# Fitting a nanobody to the strands of a vitamin B12 transporter

A protein surface built mostly from strands poses a mixed chemical problem: charged groups, hydrophobic side chains and backbone atoms lie close together, and each calls for a different partner. Here the surface belongs to the vitamin B12 (cobalamin) outer membrane transporter of Gammaproteobacteria, and the binder is a nanobody. Every structure, and every gain, loss or tie described here, is estimated by computation rather than measured.

Target sequence, possibly only part of the protein: MNWRISGYRNDVSDLIDYDDHTLKYYNEGKARIKGVEATANFDTGPLTHTVSYDYVDARNAITDTPLLRRAKQQVKYQLDWQLYDFDWGITYQYLGTRYDKDYSSYPYQTVKMGGVSLWDLAVAYPVTSHLTVRGKIANLFDKDYETVYGYQTAGREYTLSGSYTF

Starting nanobody: QVQLVESGGGLVQPRGSLRLSCAASGFTFHIRRMSWYRQAPGKEREMVSTIRILFEDENYSDSVKGRFTISRDNAKNTVYLHMNSLKPEDTAVYYCNARTSYSSPWGQGTQVTVSS

Numbering is sequential along each chain and follows no antibody scheme. All mutations are in the nanobody. Each variant is made from and compared with the template, the best design so far.

## CDR2 and its flanking loops

What happens when Arg52→Thr in CDR2 is combined with Ser101→Arg in CDR3?

Result: The pair is computed to be unfavorable. In the template, Arg52 lies against target Gln78 and hydrogen-bonds to target Thr91 and the Ile90 backbone, while Ser101 bonds to target Gln82. The variant has no reliable pose. Threonine probably lacks arginine's reach, but either mutation could be responsible.

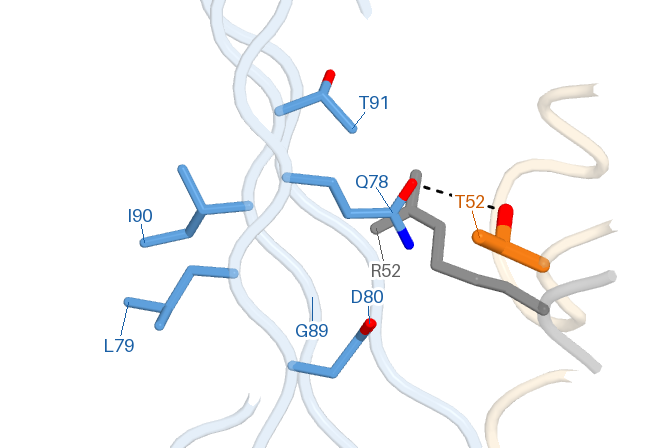
Arg52→Thr near target Gln78, Ile90 and Thr91, with the old side chain gray, the new one orange and target residues blue. Dashes in these pictures mark polar contacts in a single prediction; some don't hold up in repeat predictions, and the text doesn't count them.

How does Arg32→Lys in CDR1 fare alongside Phe55→Leu?

Result: This variant underperforms in silico. Arg32 hydrogen-bonds to target Thr48 and the Asp80 backbone and rests on target Trp81. Phe55 covers target Gly89, Ile90, Asp120, Leu121 and Ala122. Charge and hydrophobicity are preserved, yet the binder cannot be placed confidently, suggesting that shape matters at one position at least.

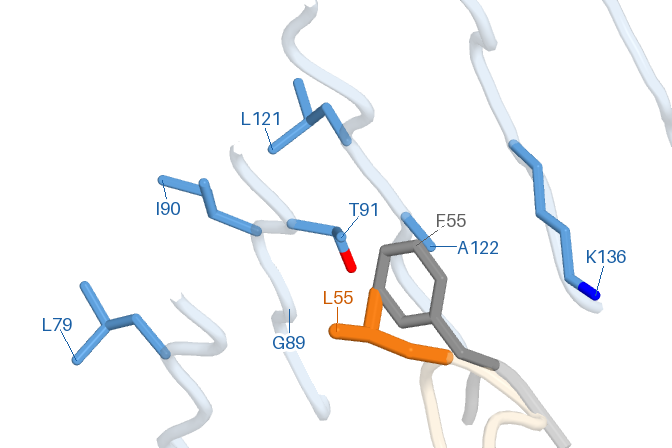
Phe55→Leu, overlaid on the template's pose, near target Gly89, Ile90, Leu121 and Ala122.

What follows from Arg52→Ser with Asp57→Asn?

Result: The variant is inferior by the score, and its pose is uncertain. Both original residues touch target Gln78, Asp57 through a hydrogen bond. Asparagine could still make such a bond, whereas serine is unlikely to span arginine's partners, although the mutations are not separated.

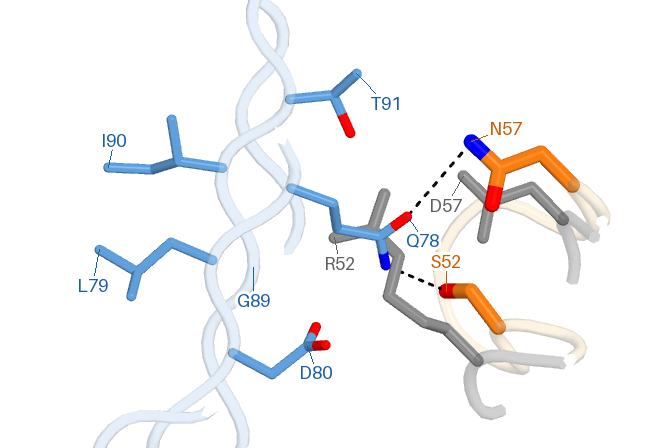
Arg52→Ser and Asp57→Asn near target Gln78, Ile90 and Thr91.

What if Leu54→Phe and Phe55→Ile move the aromatic ring back one position?

Result: A weaker binder is expected. Leu54 sits against target Trp88, Ala122, Val123, Ala124 and Arg134, next to the patch under Phe55. No dependable pose emerges, so these adjacent patches may each need a particular hydrophobic shape.

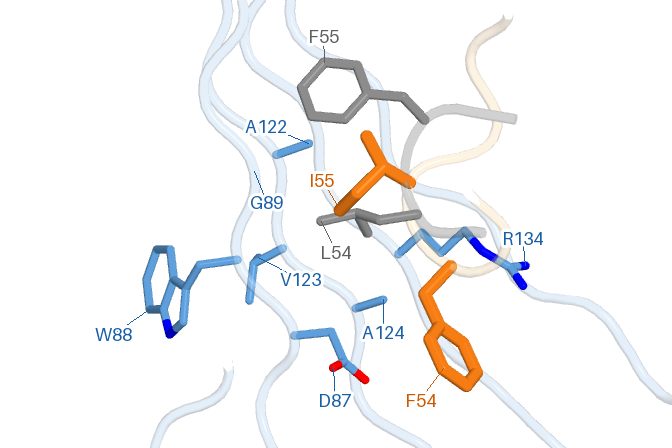
Leu54→Phe and Phe55→Ile near target Trp88, Gly89, Ala122 and Ala124.

How do Arg52→Leu and Leu54→His compare with the template?

Result: They are predicted to diminish binding, and the model settles on no pose. Leucine cannot supply the side-chain hydrogen bonds of Arg52, while histidine brings polarity to a largely nonpolar patch. Either mismatch might account for the loss.

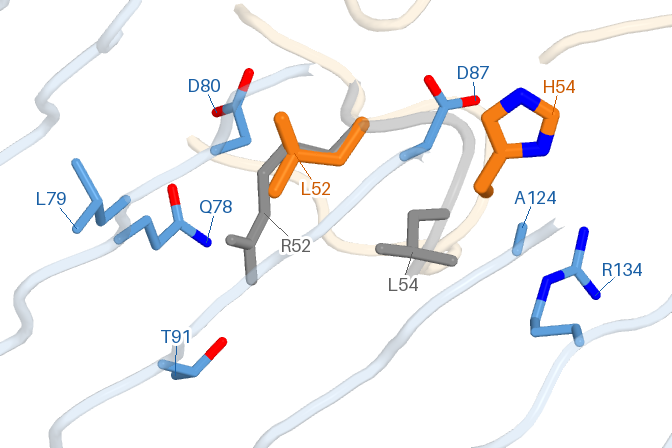
Arg52→Leu and Leu54→His, overlaid on the template's pose, near target Gln78, Thr91, Ala124 and Arg134.

## CDR3 and the far end of CDR2

What is the effect of Arg99→Lys with Ser101→Pro, both in CDR3?

Result: This variant outperforms the template in silico and replaces it, carrying both mutations forward. Lys99 keeps the salt bridge to target Asp43. Pro101 still touches target Gln82 but gives up serine's hydrogen bond. The contacts do not explain the gain; proline may stiffen the loop in a useful shape.

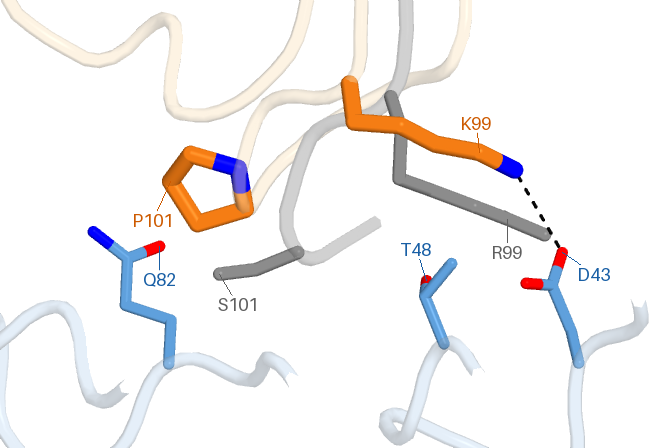
Arg99→Lys and Ser101→Pro near target Asp43, Thr48 and Gln82.

What does Asn59→Tyr do by itself?

Result: It is computed to be roughly neutral, so the template stays. Asn59 now rests against target Thr50, and tyrosine does likewise. Elsewhere, binder Glu56 gains a salt bridge to target Arg134, binder Met47 meets target Asn41, and Phe55 loses touch with target Asp120. There appears to be room for a ring, with no net benefit.

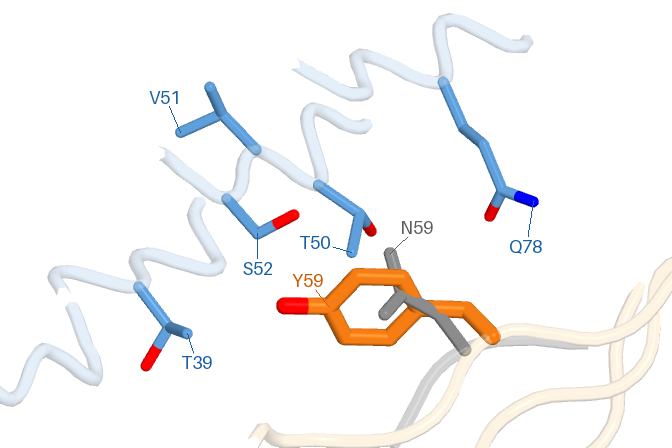
Asn59→Tyr near target Thr39, Thr50 and Gln78.

And Asp57→Asn together with Asn59→Arg?

Result: The variant is far inferior by the score, with no trustworthy pose. It removes the negative charge from the residue bonding to target Gln78 and adds a positive one beside target Thr50. Since tyrosine is tolerated at 59, charge is a likelier cause than bulk alone.

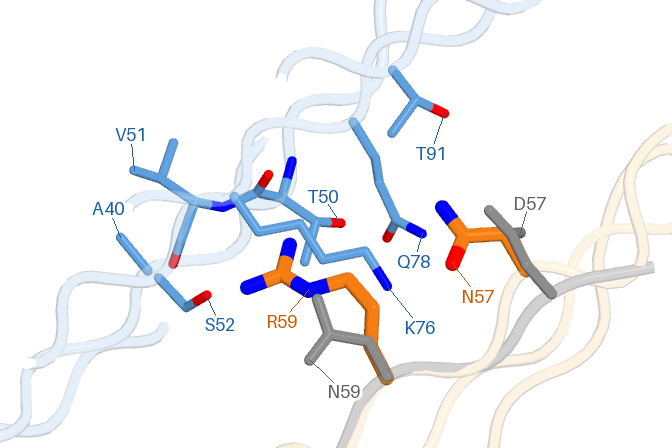
Asp57→Asn and Asn59→Arg, overlaid on the template's pose, near target Thr50, Lys76 and Gln78.

## CDR1 and CDR2

How does His30→Phe perform with Arg52→Thr?

Result: The combination underperforms in silico, and its placement is unresolved. His30 only grazes target Gln82 and Pro126 in this template, whereas Arg52 retains its bonds to target Ile90 and Thr91. Losing the arginine is therefore the more plausible cause.

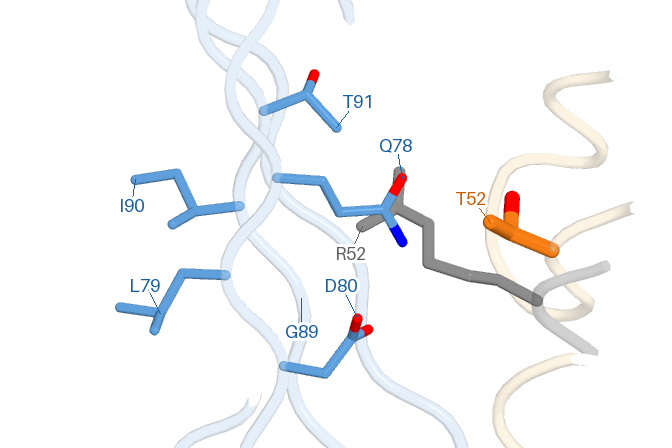
Arg52→Thr near target Gln78, Asp80, Ile90 and Thr91.

What comes of Arg32→Thr plus Phe55→Ile?

Result: A much weaker binder is expected, and no convincing pose is found. Arg32 here bonds to target Thr48, leans on target Trp81 and forms a salt bridge with target Asp80. Threonine cannot form that bridge, and isoleucine lacks the flat ring that Phe55 spreads across two target strands. Both losses are candidates.

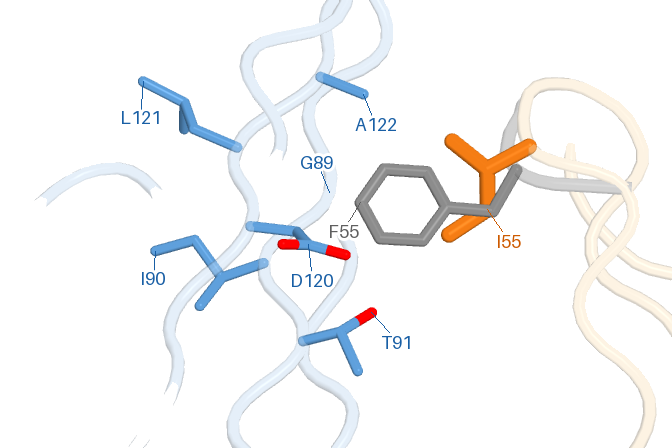
Phe55→Ile, overlaid on the template's pose, near target Gly89, Ile90, Leu121 and Ala122.

What does Arg32→Gly do alone?

Result: Predicted binding is about unchanged, and the template is kept. The contacts with target Thr48, Asp80 and Trp81 vanish, and glycine merely brushes target Gln82 and Asp87. Binder His30 picks up target Asp87, while Phe29 leaves target Pro126. Arg32 thus seems dispensable despite its contacts, which shifts suspicion to Phe55 in the variants that mutate both.

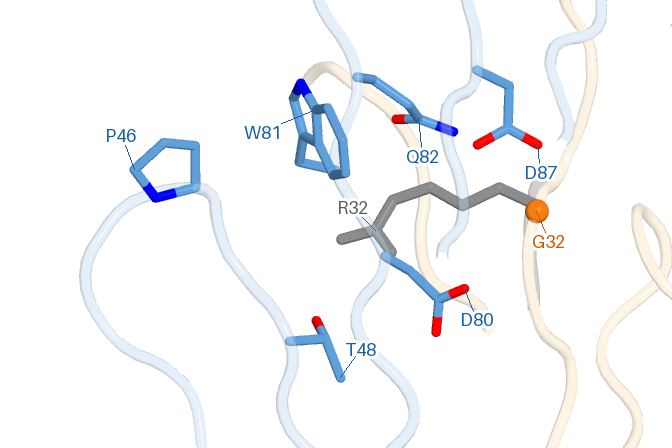
Arg32→Gly near target Thr48, Asp80, Trp81 and Gln82.

What about the two aromatic substitutions Arg52→Tyr and Pro101→His?

Result: They are computed to be strongly unfavorable, leaving the pose in doubt. Tyrosine is large but lacks the charge and multiple donors that Arg52 offers near target Ile90 and Thr91. Histidine also removes any restraint that proline provides beside target Gln82. Their separate effects are unknown.

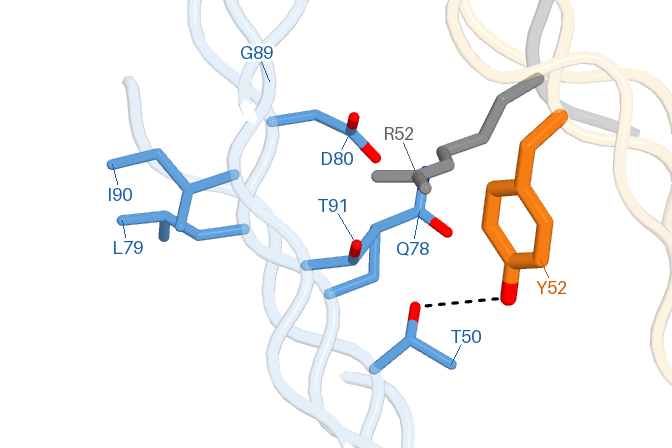
Arg52→Tyr near target Gln78, Asp80, Ile90 and Thr91.

How does the design respond to Glu56→Pro with Asp57→Ser?

Result: These mutations are predicted to diminish binding sharply, with no firm pose. Glu56 has no stable target contact in the template, but proline could distort the backbone next to Phe55. Serine may also be too short to keep the bond from position 57 to target Gln78.

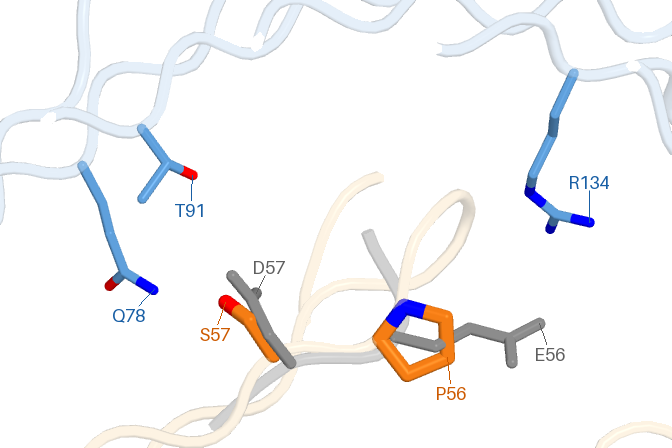
Glu56→Pro and Asp57→Ser, overlaid on the template's pose, near target Gln78, Thr91 and Arg134.

## Charged and hydrophobic patches

What happens when Lys99→Arg restores the starting residue?

Result: The variant is far superior by the score and becomes the template. Arginine keeps the salt bridge to target Asp43 and adds a hydrogen bond to target Asn41, plausibly because its branched, flat tip can serve two partners. Binder Arg33 and Tyr102 also gain bonds to target Gln78 and Gln82, respectively. Only Ser101→Pro now differs from the start, so proline earns the credit for the earlier gain, even though it no longer touches target Gln82.

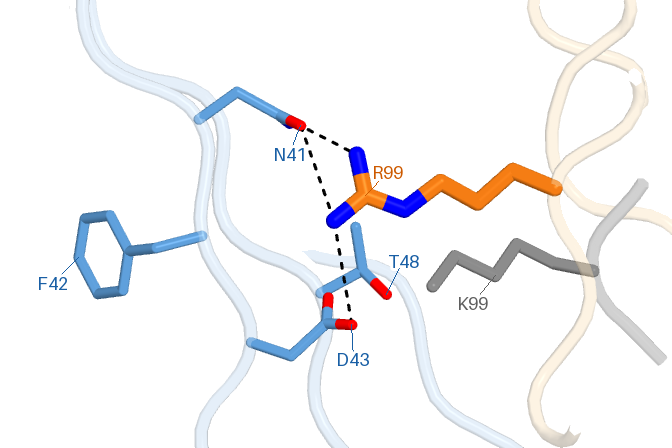
Lys99→Arg near target Asn41, Phe42 and Asp43.

What is the outcome of Leu54→Lys with Phe55→Val?

Result: This variant underperforms badly in silico and cannot be positioned reliably. Lysine would bring a positive charge to the nonpolar patch beside target Arg134, inviting repulsion. Valine would cover much less of the surface around target Gly89 and Ala122. Either could disrupt the fit.

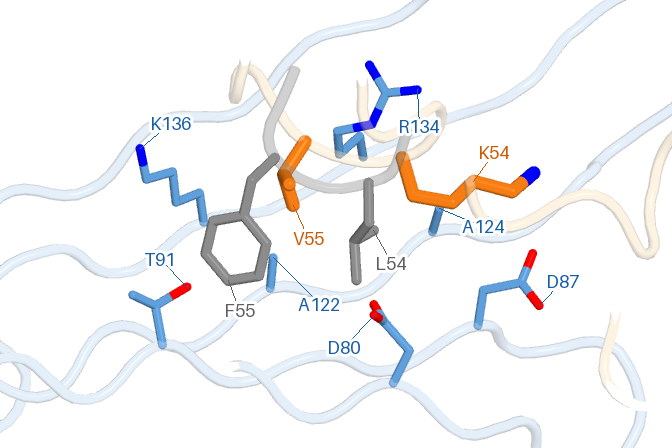
Leu54→Lys and Phe55→Val, overlaid on the template's pose, near target Ala122, Ala124, Arg134 and Lys136.

How does Leu54→Ile fare with Glu58→Thr?

Result: The pair is predicted to boost binding, and both mutations enter the template. Ile54 keeps target Ala122, Val123 and Ala124, trades target Trp88 for Asp87 and Gly89, and hydrogen-bonds through its backbone to target Arg134. Binder Glu56 gains a salt bridge to target Lys136, and Phe29 reaches target Ser129. Position 58 makes no lasting contact before or after. Isoleucine's branching may suit the patch better, but an indirect effect of Thr58 cannot be excluded.

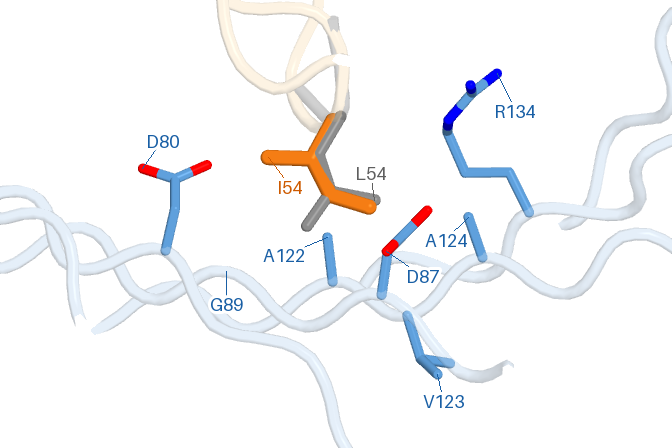
Leu54→Ile near target Gly89, Ala122, Ala124 and Arg134.

What do Phe29→Tyr and His30→Arg do in CDR1?

Result: The variant is expected to be a weaker binder, so the template stands. Phe29 lies on target Pro126 and Ser129, but tyrosine holds no stable contact. Arg30 forms a salt bridge with target Asp87 and touches target Pro126, giving up histidine's contacts with target Gln82 and Asp85. The bridge from binder Glu56 to target Lys136 also disappears. New contacts, including one between binder Glu46 and target Arg4, apparently fail to compensate.

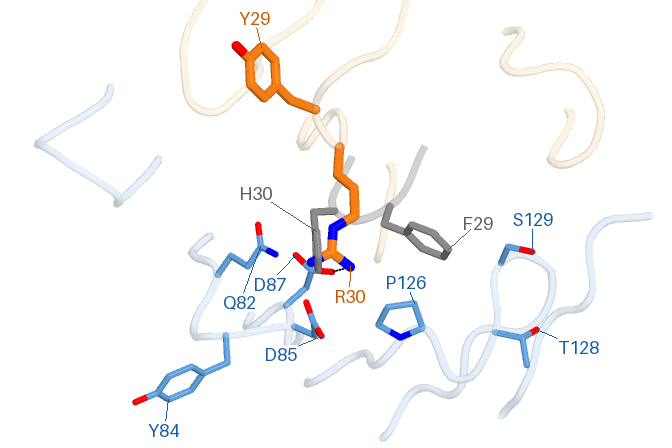
Phe29→Tyr and His30→Arg near target Gln82, Asp87, Pro126 and Ser129.

## What the target asks of a binder

The best design overall carries Leu54→Ile, Glu58→Thr and Ser101→Pro. It is far superior to the start by the score, and its interface is modelled with confidence.

Final nanobody: QVQLVESGGGLVQPRGSLRLSCAASGFTFHIRRMSWYRQAPGKEREMVSTIRIIFEDTNYSDSVKGRFTISRDNAKNTVYLHMNSLKPEDTAVYYCNARTPYSSPWGQGTQVTVSS

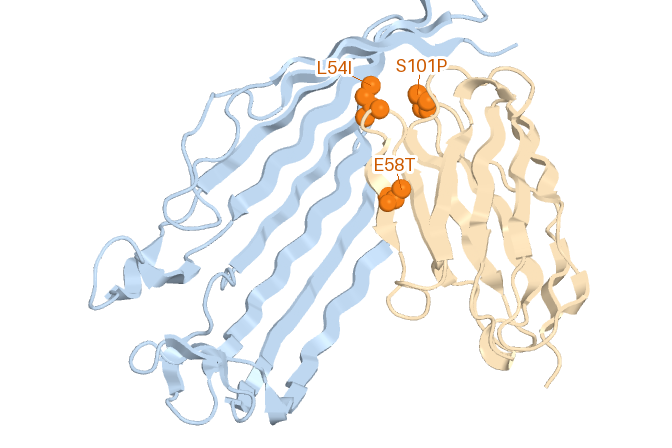
The whole final complex, with the target pale blue, the binder pale orange and side chains that differ from the start as orange spheres.

The predictions favor a hydrophobic pair in CDR2: an aliphatic residue such as Ile54 over target Ala122 to Ala124, and the ring of Phe55 over target Gly89, Ile90 and Leu121. Beside them, they favor Arg52 reaching target Asp80, Thr91 and the strand backbone, and Asp57 bonding to target Gln78. Every variant that replaces Arg52, Phe55 or Asp57 is computed to be unfavorable, though each carries a second mutation.

The clearest predicted preferences are in CDR3: arginine over lysine at 99, facing target Asn41 and Asp43, and proline over serine at 101. In CDR1, the models favor keeping Phe29 and His30, while the untested Arg33 pairs with target Asp80. Position 32 tolerates glycine and position 59 tolerates tyrosine.

With the same caution about paired mutations, the predictions argue against polar or charged residues at 54, smaller side chains at 55, proline at 56 and a more positive charge across 57 and 59.